Mutating a nanobody against a PRC-barrel domain protein

The surface this nanobody covers, on a PRC-barrel domain-containing protein from Thermococci, is a patch of largely nonpolar strands and loops, bordered by a short helix and by lysine and arginine side chains. The nanobody meets it mainly with its CDR2 and CDR3 loops.

Target sequence: MVMRLSAIYGKQIYNTKGNYVGYVDEVLIEIDQGCGRVLALVLPGEKVGVPYDRVTAIGDIILVRAKEE

Starting nanobody: QVQLVESGGGLVQPGGSLRLSCAASGFTVSTYDMAWFRQAPGKEREGVSWLLTIGNLRTYVDSVKDRFTISRHNANNTVYLQMNMLKPEDTAIYYCAAAKDIEYWGREDYYDYWGQGTQVTVSS

The two are predicted to dock like this:
Amino acid sequence: MVMRLSAIYGKQIYNTKGNYVGYVDEVLIEIDQGCGRVLALVLPGEKVGVPYDRVTAIGDIILVRAKEE
Amino acid sequence: QVQLVESGGGLVQPGGSLRLSCAASGFTVSTYDMAWFRQAPGKEREGVSWLLTIGNLRTYVDSVKDRFTISRHNANNTVYLQMNMLKPEDTAIYYCAAAKDIEYWGREDYYDYWGQGTQVTVSS
Repeated sequence: MVMRLSAIYGKQIYNTKGNYVGYVDEVLIEIDQGCGRVLALVLPGEKVGVPYDRVTAIGDIILVRAKEE
Repeated sequence: QVQLVESGGGLVQPGGSLRLSCAASGFTVSTYDMAWFRQAPGKEREGVSWLLTIGNLRTYVDSVKDRFTISRHNANNTVYLQMNMLKPEDTAIYYCAAAKDIEYWGREDYYDYWGQGTQVTVSS
């Protein structure tokens, strides 16, 4: 799947329990010898974010796996 | 039995340096998201720095960026926080924390294991 970063900025993030987490303020990528991957979606404010391996879907909103118990 | 033990705190002059250690037992630090939090007198505990399993991502709050460095030594199962150019506002109890299954890294109640803390005092 290919998506422009401009389409991700500002998207709302919800968890799998339906709770609002935040919105995408920054995207952190790892660049390594002609390869890149997304590491995290950073929320506004204190430079905290969602590790990208928690993301389960990207559509009109971004869905992340909720913390268990 | 999981345990986190912080050490390396102390009294230091402004501009000085300290290195905090967080020795872990009962789990392998490389498989957990590791964090340093701090609590200044009369304030709520706040996040300082994180070392995430994804990409070994190291991140910092803006107030410590370029002064603090988080690192991990897998052979001794220890996480470090190198603190340079210390300021009086860095005075706090510093806590090491670990989590495996966070939604986002800034929320302290997502961290399952905590040390008892080590005091850092920056005073002229």

Residues are numbered sequentially along each chain, not by an antibody scheme. Every structure and every effect of a mutation described here is computed, not measured. All mutations are in the nanobody, and each mutant is compared with the parent sequence, the best design up to that point.

Changing Gly55 to Ser in CDR2 lowers predicted affinity. The glycine only grazes the target's Glu30, Arg37 and Leu39, whereas serine hydrogen-bonds to Glu30 and rests against Leu39. However, the nanobody's Tyr110 loses its backbone hydrogen bond to target Lys67, so the local gain may come at a cost elsewhere.

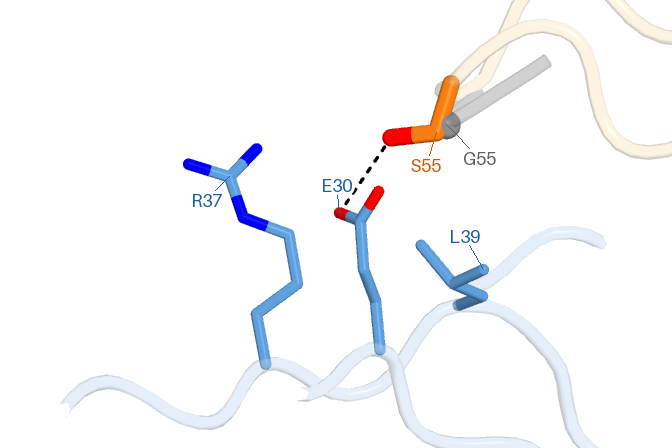
Gly55 to Ser near target Glu30, Arg37 and Leu39, with the old side chain gray, the new one orange and target residues blue. Throughout, dashed lines are the polar contacts of just the one model drawn; the discussion ignores those that don't recur across predictions.

With Ala99 to Asn and Glu103 to Gly, both in CDR3, predicted affinity is much lower. Ala99 has no stable contact, but Glu103 hydrogen-bonds to the target's Asn15 and Lys67 backbone and lies against Ala66. The mutant cannot be placed reliably. Losing the glutamate is a plausible cause, though the mutations are not tested apart.

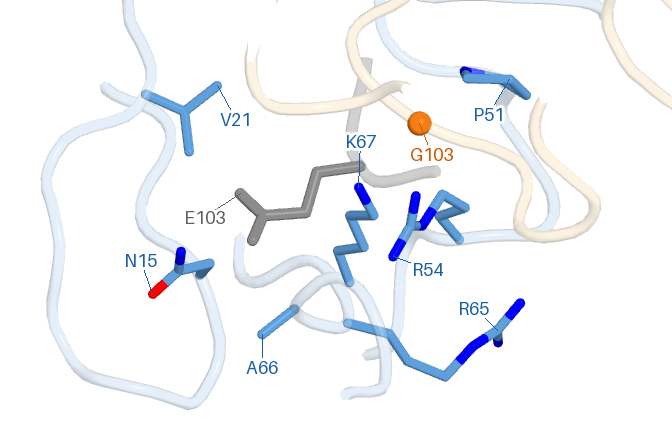
Glu103 to Gly, with target Asn15, Ala66 and Lys67.

Trp105 to Ser in CDR3 sharply decreases predicted affinity. The tryptophan covers the target's Ala40, Val48, Gly49 and Pro51 and forms a backbone-to-backbone hydrogen bond with Gly49. With serine, no dependable binding mode emerges, probably because a small polar side chain cannot cover this nonpolar area.

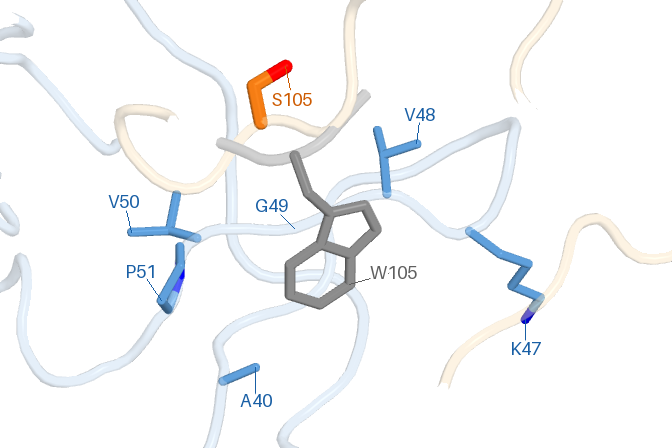
Trp105 to Ser, overlaid on the parent's pose, with target Ala40, Val48, Gly49 and Pro51.

Pairing Thr59 to His in CDR2 with Asp112 to Ile in CDR3 makes predicted affinity far lower. Thr59 only brushes target Lys47, while Asp112 forms a salt bridge with Lys67 that isoleucine cannot make. The mutant's placement is uncertain, and either change could be responsible.

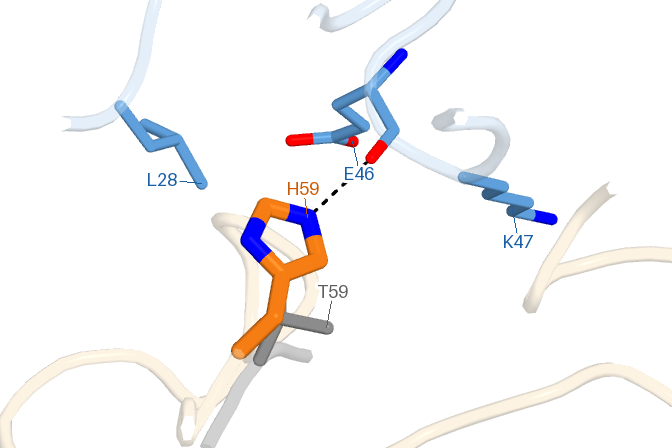
Thr59 to His, with target Leu28, Glu46 and Lys47.

Thr59 to Ile, on its own, brings a large decrease in predicted affinity. The modelled complex becomes unreliable, and threonine's faint contact with target Lys47 does not explain why.

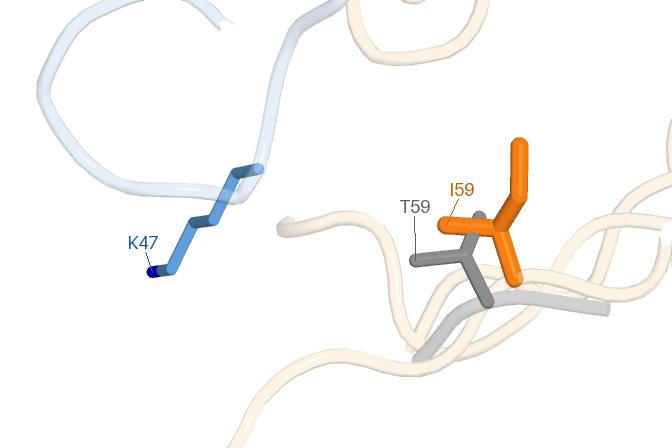
Thr59 to Ile beside target Lys47.

When CDR2 takes Trp50 to His and Leu57 to Phe, predicted affinity decreases steeply. In the parent, Trp50 touches the target's Val48, and Leu57 sits against Leu28 and Leu39. The mutant has no trustworthy pose. Histidine is smaller and more polar than tryptophan, and phenylalanine bulkier than leucine, so either might disturb this hydrophobic fit.

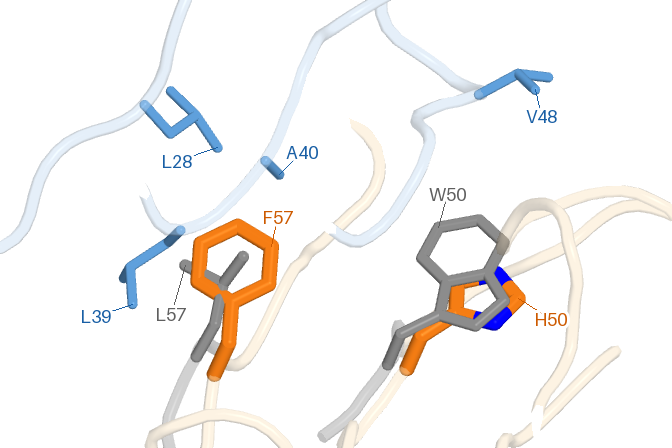
Trp50 to His and Leu57 to Phe, with target Leu28, Leu39 and Val48.

Ile102 to Gln together with Asp112 to Gln, both in CDR3, gives much lower predicted affinity. Ile102 leans on target Pro51 and hydrogen-bonds through its backbone to Arg54. One glutamine puts a polar group in that spot, and the other removes the charge that pairs with target Lys67. No clear pose remains, and their effects cannot be separated.

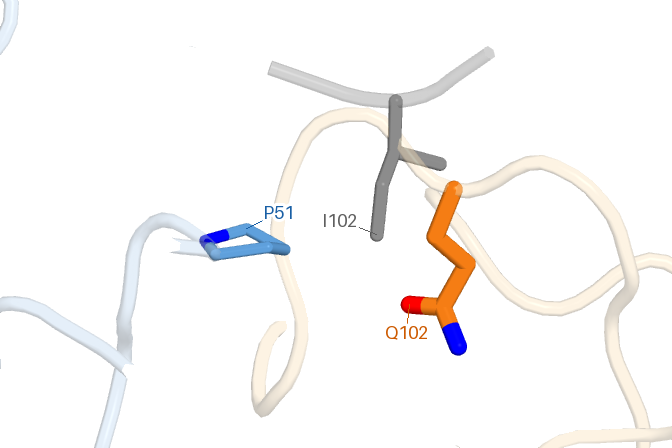
Ile102 to Gln beside target Pro51.

Asp101 to Tyr in CDR3 leaves predicted affinity essentially unchanged. Aspartate forms a salt bridge with target Arg54 and a hydrogen bond to the Glu68 backbone. Tyrosine instead lies along Arg54, Arg65 and Lys67, with hydrogen bonds to the latter two. The nanobody's Asp33 takes over the salt bridge, while Trp50, Ile102 and Tyr104 give up some packing. Gains and losses seem to cancel, and the parent sequence is kept.

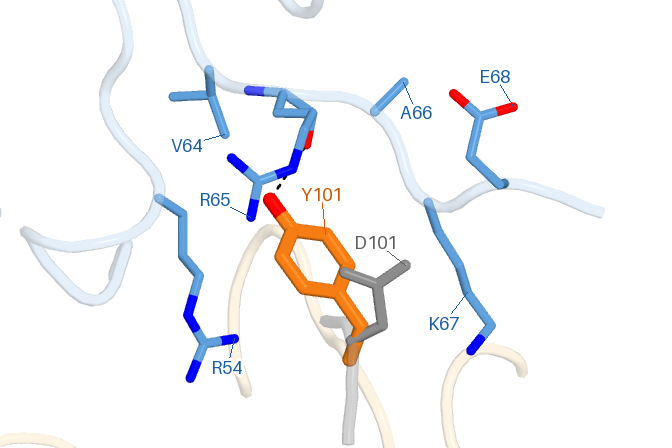
Asp101 to Tyr, with target Arg54, Arg65, Lys67 and Glu68.

For Thr59 to Lys combined with Asp101 to Asn, predicted affinity is far lower. The new lysine would put a positive charge near target Lys47, and asparagine cannot form a salt bridge with Arg54. Since Tyr101 manages without that bridge, its loss alone is an incomplete explanation, and the pose is too uncertain to reveal more.

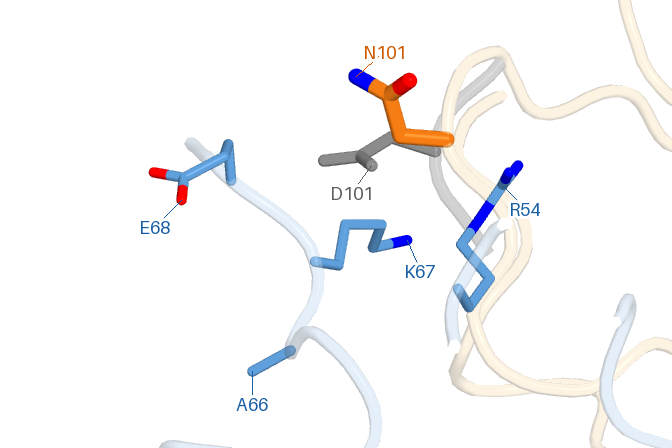
Asp101 to Asn, with target Arg54, Lys67 and Glu68.

Shortening Ile54 to Val in CDR2 greatly decreases predicted affinity. Isoleucine reaches the target's Leu39, Pro51, Tyr52 and Asp53, but valine keeps only Leu39 and Pro51. The nanobody's Leu57 also lets go of Leu39, and new backbone hydrogen bonds from CDR3 apparently do not compensate. A single methyl group seems to matter for reaching the target's helix.

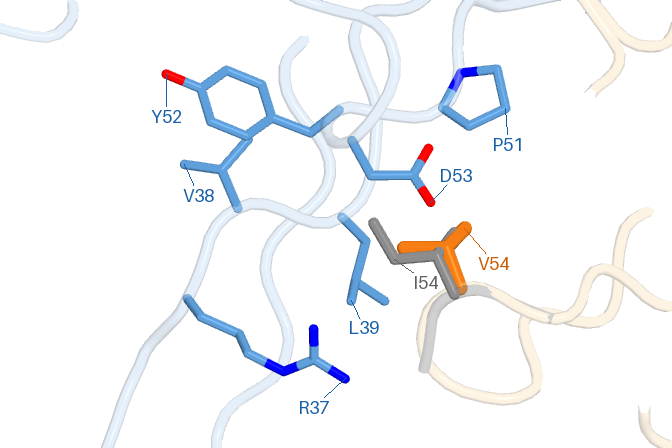
Ile54 to Val, with target Leu39, Pro51, Tyr52 and Asp53.

Thr59 to Tyr increases predicted affinity. Where threonine scarcely meets the target, the aromatic ring settles against Leu28 and Val48. In CDR3, Tyr104 gains contact with target Lys47 and Gly106 forms a backbone-to-backbone hydrogen bond with it, though some contacts are lost, including that of Tyr104 with Leu43. Because isoleucine does poorly here, the ring's reach and shape probably count for more than hydrophobicity alone. This mutant becomes the parent sequence.

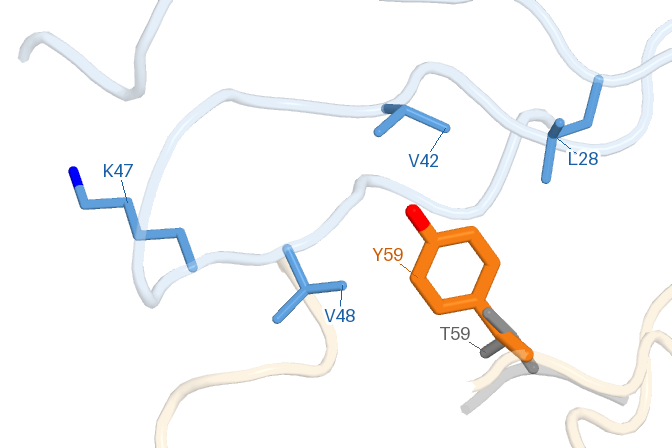
Thr59 to Tyr, with target Leu28, Val42, Lys47 and Val48.

Predicted affinity is much lower after Ile54 to Lys. The isoleucine's fit against the target's Leu39, Tyr52 and Asp53 gives way to an ill-defined pose. Although lysine could in principle pair with Asp53, this result and the valine one suggest a need for a nonpolar side chain of about isoleucine's size.

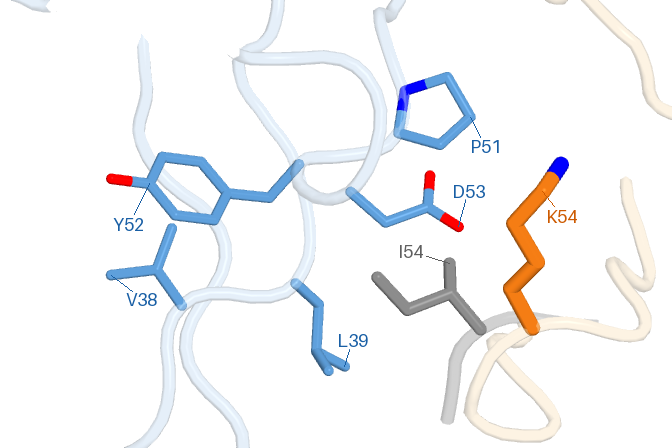
Ile54 to Lys, with target Leu39, Tyr52 and Asp53.

Returning Tyr59 to Thr while changing Ile102 to Gly decreases predicted affinity by a wide margin. Threonine loses the target's Leu28 and Val48, and Tyr104 and Gly106 release Lys47. Glycine keeps the backbone hydrogen bond to target Arg54 but no longer touches Pro51. New salt bridges from the nanobody's Asp33 and Asp62, to Arg54 and Lys47 respectively, do not appear to make up the loss.

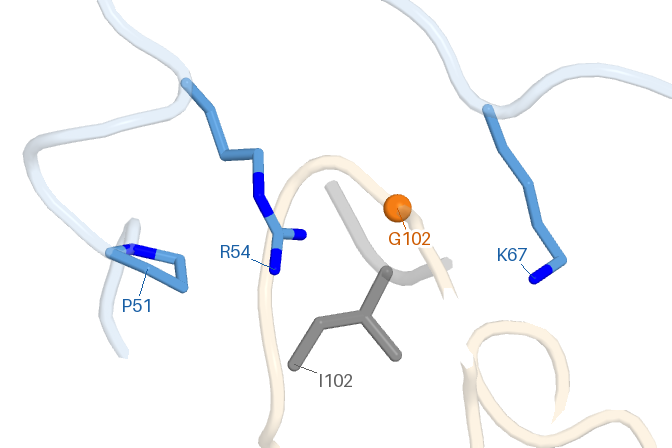
Ile102 to Gly, with target Pro51, Arg54 and Lys67.

With Ile102 to Leu and Arg107 to Tyr, both in CDR3, predicted affinity is higher. Leucine retains the backbone hydrogen bond to target Arg54 but loses the Pro51 contact, and position 107 only skims target Glu46 before and after. The contacts do not account for the gain or show which mutation supplies it. Both pass into the parent sequence.

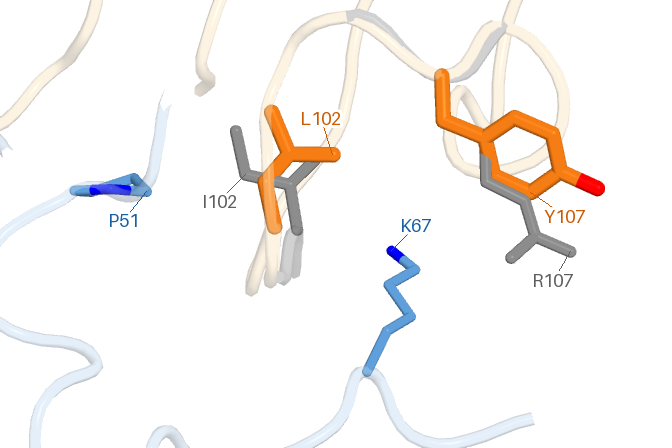
Ile102 to Leu and Arg107 to Tyr, with target Pro51 and Lys67.

Tyr59 to Gly plus Tyr110 to Trp in CDR3 produces a large decrease in predicted affinity. Glycine removes the ring that covers the target's Leu28 and Val48, and tryptophan adds bulk where Tyr110 meets Lys67. The mutant has no reliable placement. Losing Tyr59 probably contributes, but the tryptophan may too.

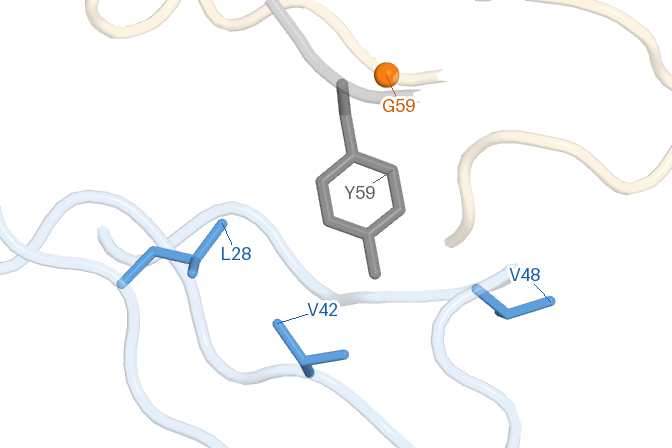
Tyr59 to Gly, with target Leu28, Val42 and Val48.

Swapping Tyr104 to Ile in CDR3 lowers predicted affinity. Both residues touch target Val21, but isoleucine trades Lys47 for Val48. The nanobody's Trp50 and Tyr59 lose their own contact with Val48, and Asp101 loses a backbone hydrogen bond to Arg54. Despite new contacts elsewhere, tyrosine's longer, flat side chain seems to suit the neighboring residues better.

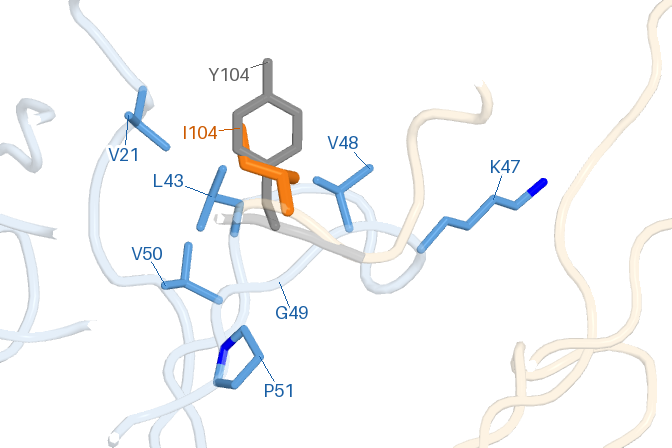
Tyr104 to Ile, with target Val21, Lys47 and Val48.

Predicted affinity increases with Tyr107 to Asp and Tyr110 to Leu. Position 107 still hardly touches target Glu46, and leucine lies against Lys67 as tyrosine does. Leu102 loses its backbone hydrogen bond to target Arg54, and Glu103 loses packing against Asn15, so the contacts leave the improvement unexplained. The pair is carried into the parent sequence.

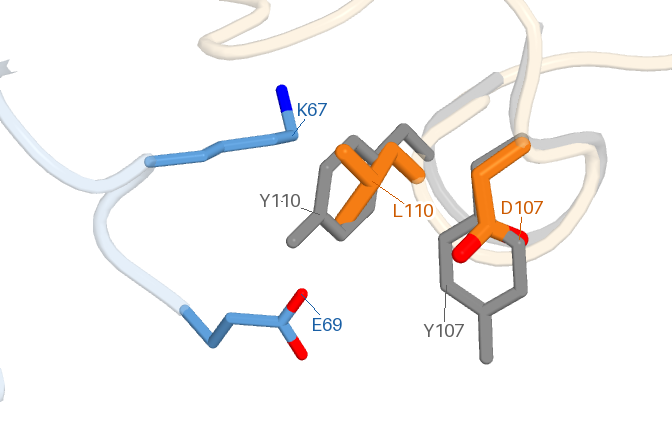
Tyr107 to Asp and Tyr110 to Leu, with target Lys67 and Glu69.

Changing Tyr104 to Glu and Trp105 to Thr leaves predicted affinity far lower. In the parent, Tyr104 touches the target's Val21 and Lys47, while Trp105 spans Ala40 and the stretch from Val48 to Pro51. Without these rings the pose is unresolved, which fits the decreases seen when each is replaced alone.

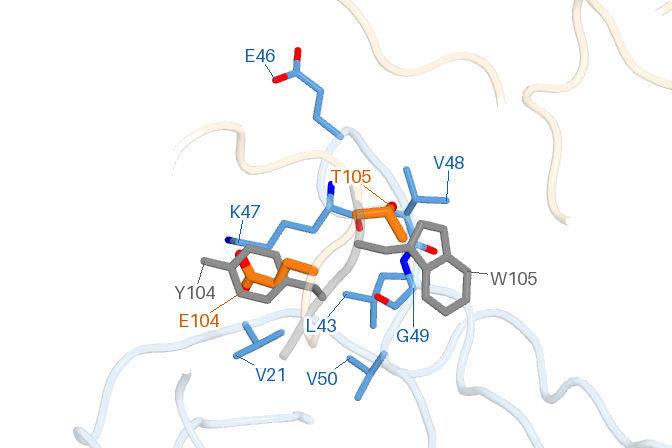
Tyr104 to Glu and Trp105 to Thr, overlaid on the parent's pose, with target Val21, Lys47, Val48 and Gly49.

The best design overall carries Thr59 to Tyr, Ile102 to Leu, Arg107 to Asp and Tyr110 to Leu. Its predicted affinity is much higher than that of the starting nanobody, and its interface is modelled with confidence.

Final nanobody: QVQLVESGGGLVQPGGSLRLSCAASGFTVSTYDMAWFRQAPGKEREGVSWLLTIGNLRYYVDSVKDRFTISRHNANNTVYLQMNMLKPEDTAIYYCAAAKDLEYWGDEDLYDYWGQGTQVTVSS

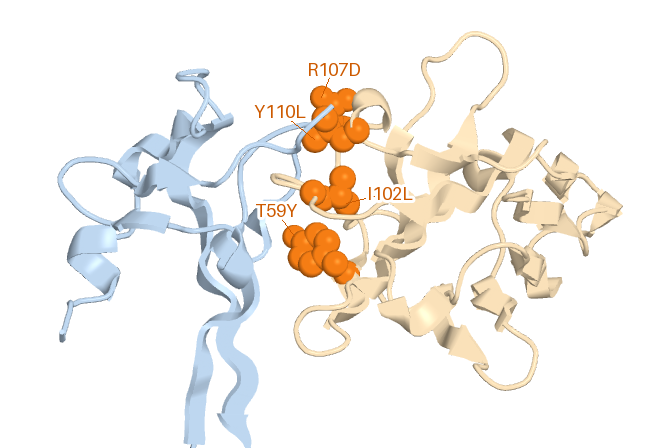
The whole final complex, with the target pale blue, the nanobody pale orange and side chains that differ from the start as orange spheres.

For this target, the predictions favor large, well-fitted side chains over the nonpolar patch. The best-supported are the nanobody's Trp105 over target Ala40 and Val48 to Pro51, Ile54 between Leu39 and the helix, Tyr59 against Leu28, Val42 and Val48, and Tyr104 against Val21 and Lys47. Trp50 and Leu57 complete the hydrophobic cover, though they are only tested together.

At the polar edge, the favored design uses acidic side chains: Glu103 for the target's Asn15 and Lys67 backbone, Asp112 for Lys67 and Asp101 for Arg54. Tyrosine serves about as well at 101, and the evidence for 103 and 112 comes only from double mutants. Leu102, Asp107 and Leu110 are compatible with higher predicted affinity, but none can be credited individually.

The predictions argue against shrinking the aromatic residues at 59, 104 and 105, shortening or charging Ile54, and replacing Gly55 with serine. An added hydrogen bond or salt bridge is no guarantee of higher predicted affinity when other parts of the interface loosen.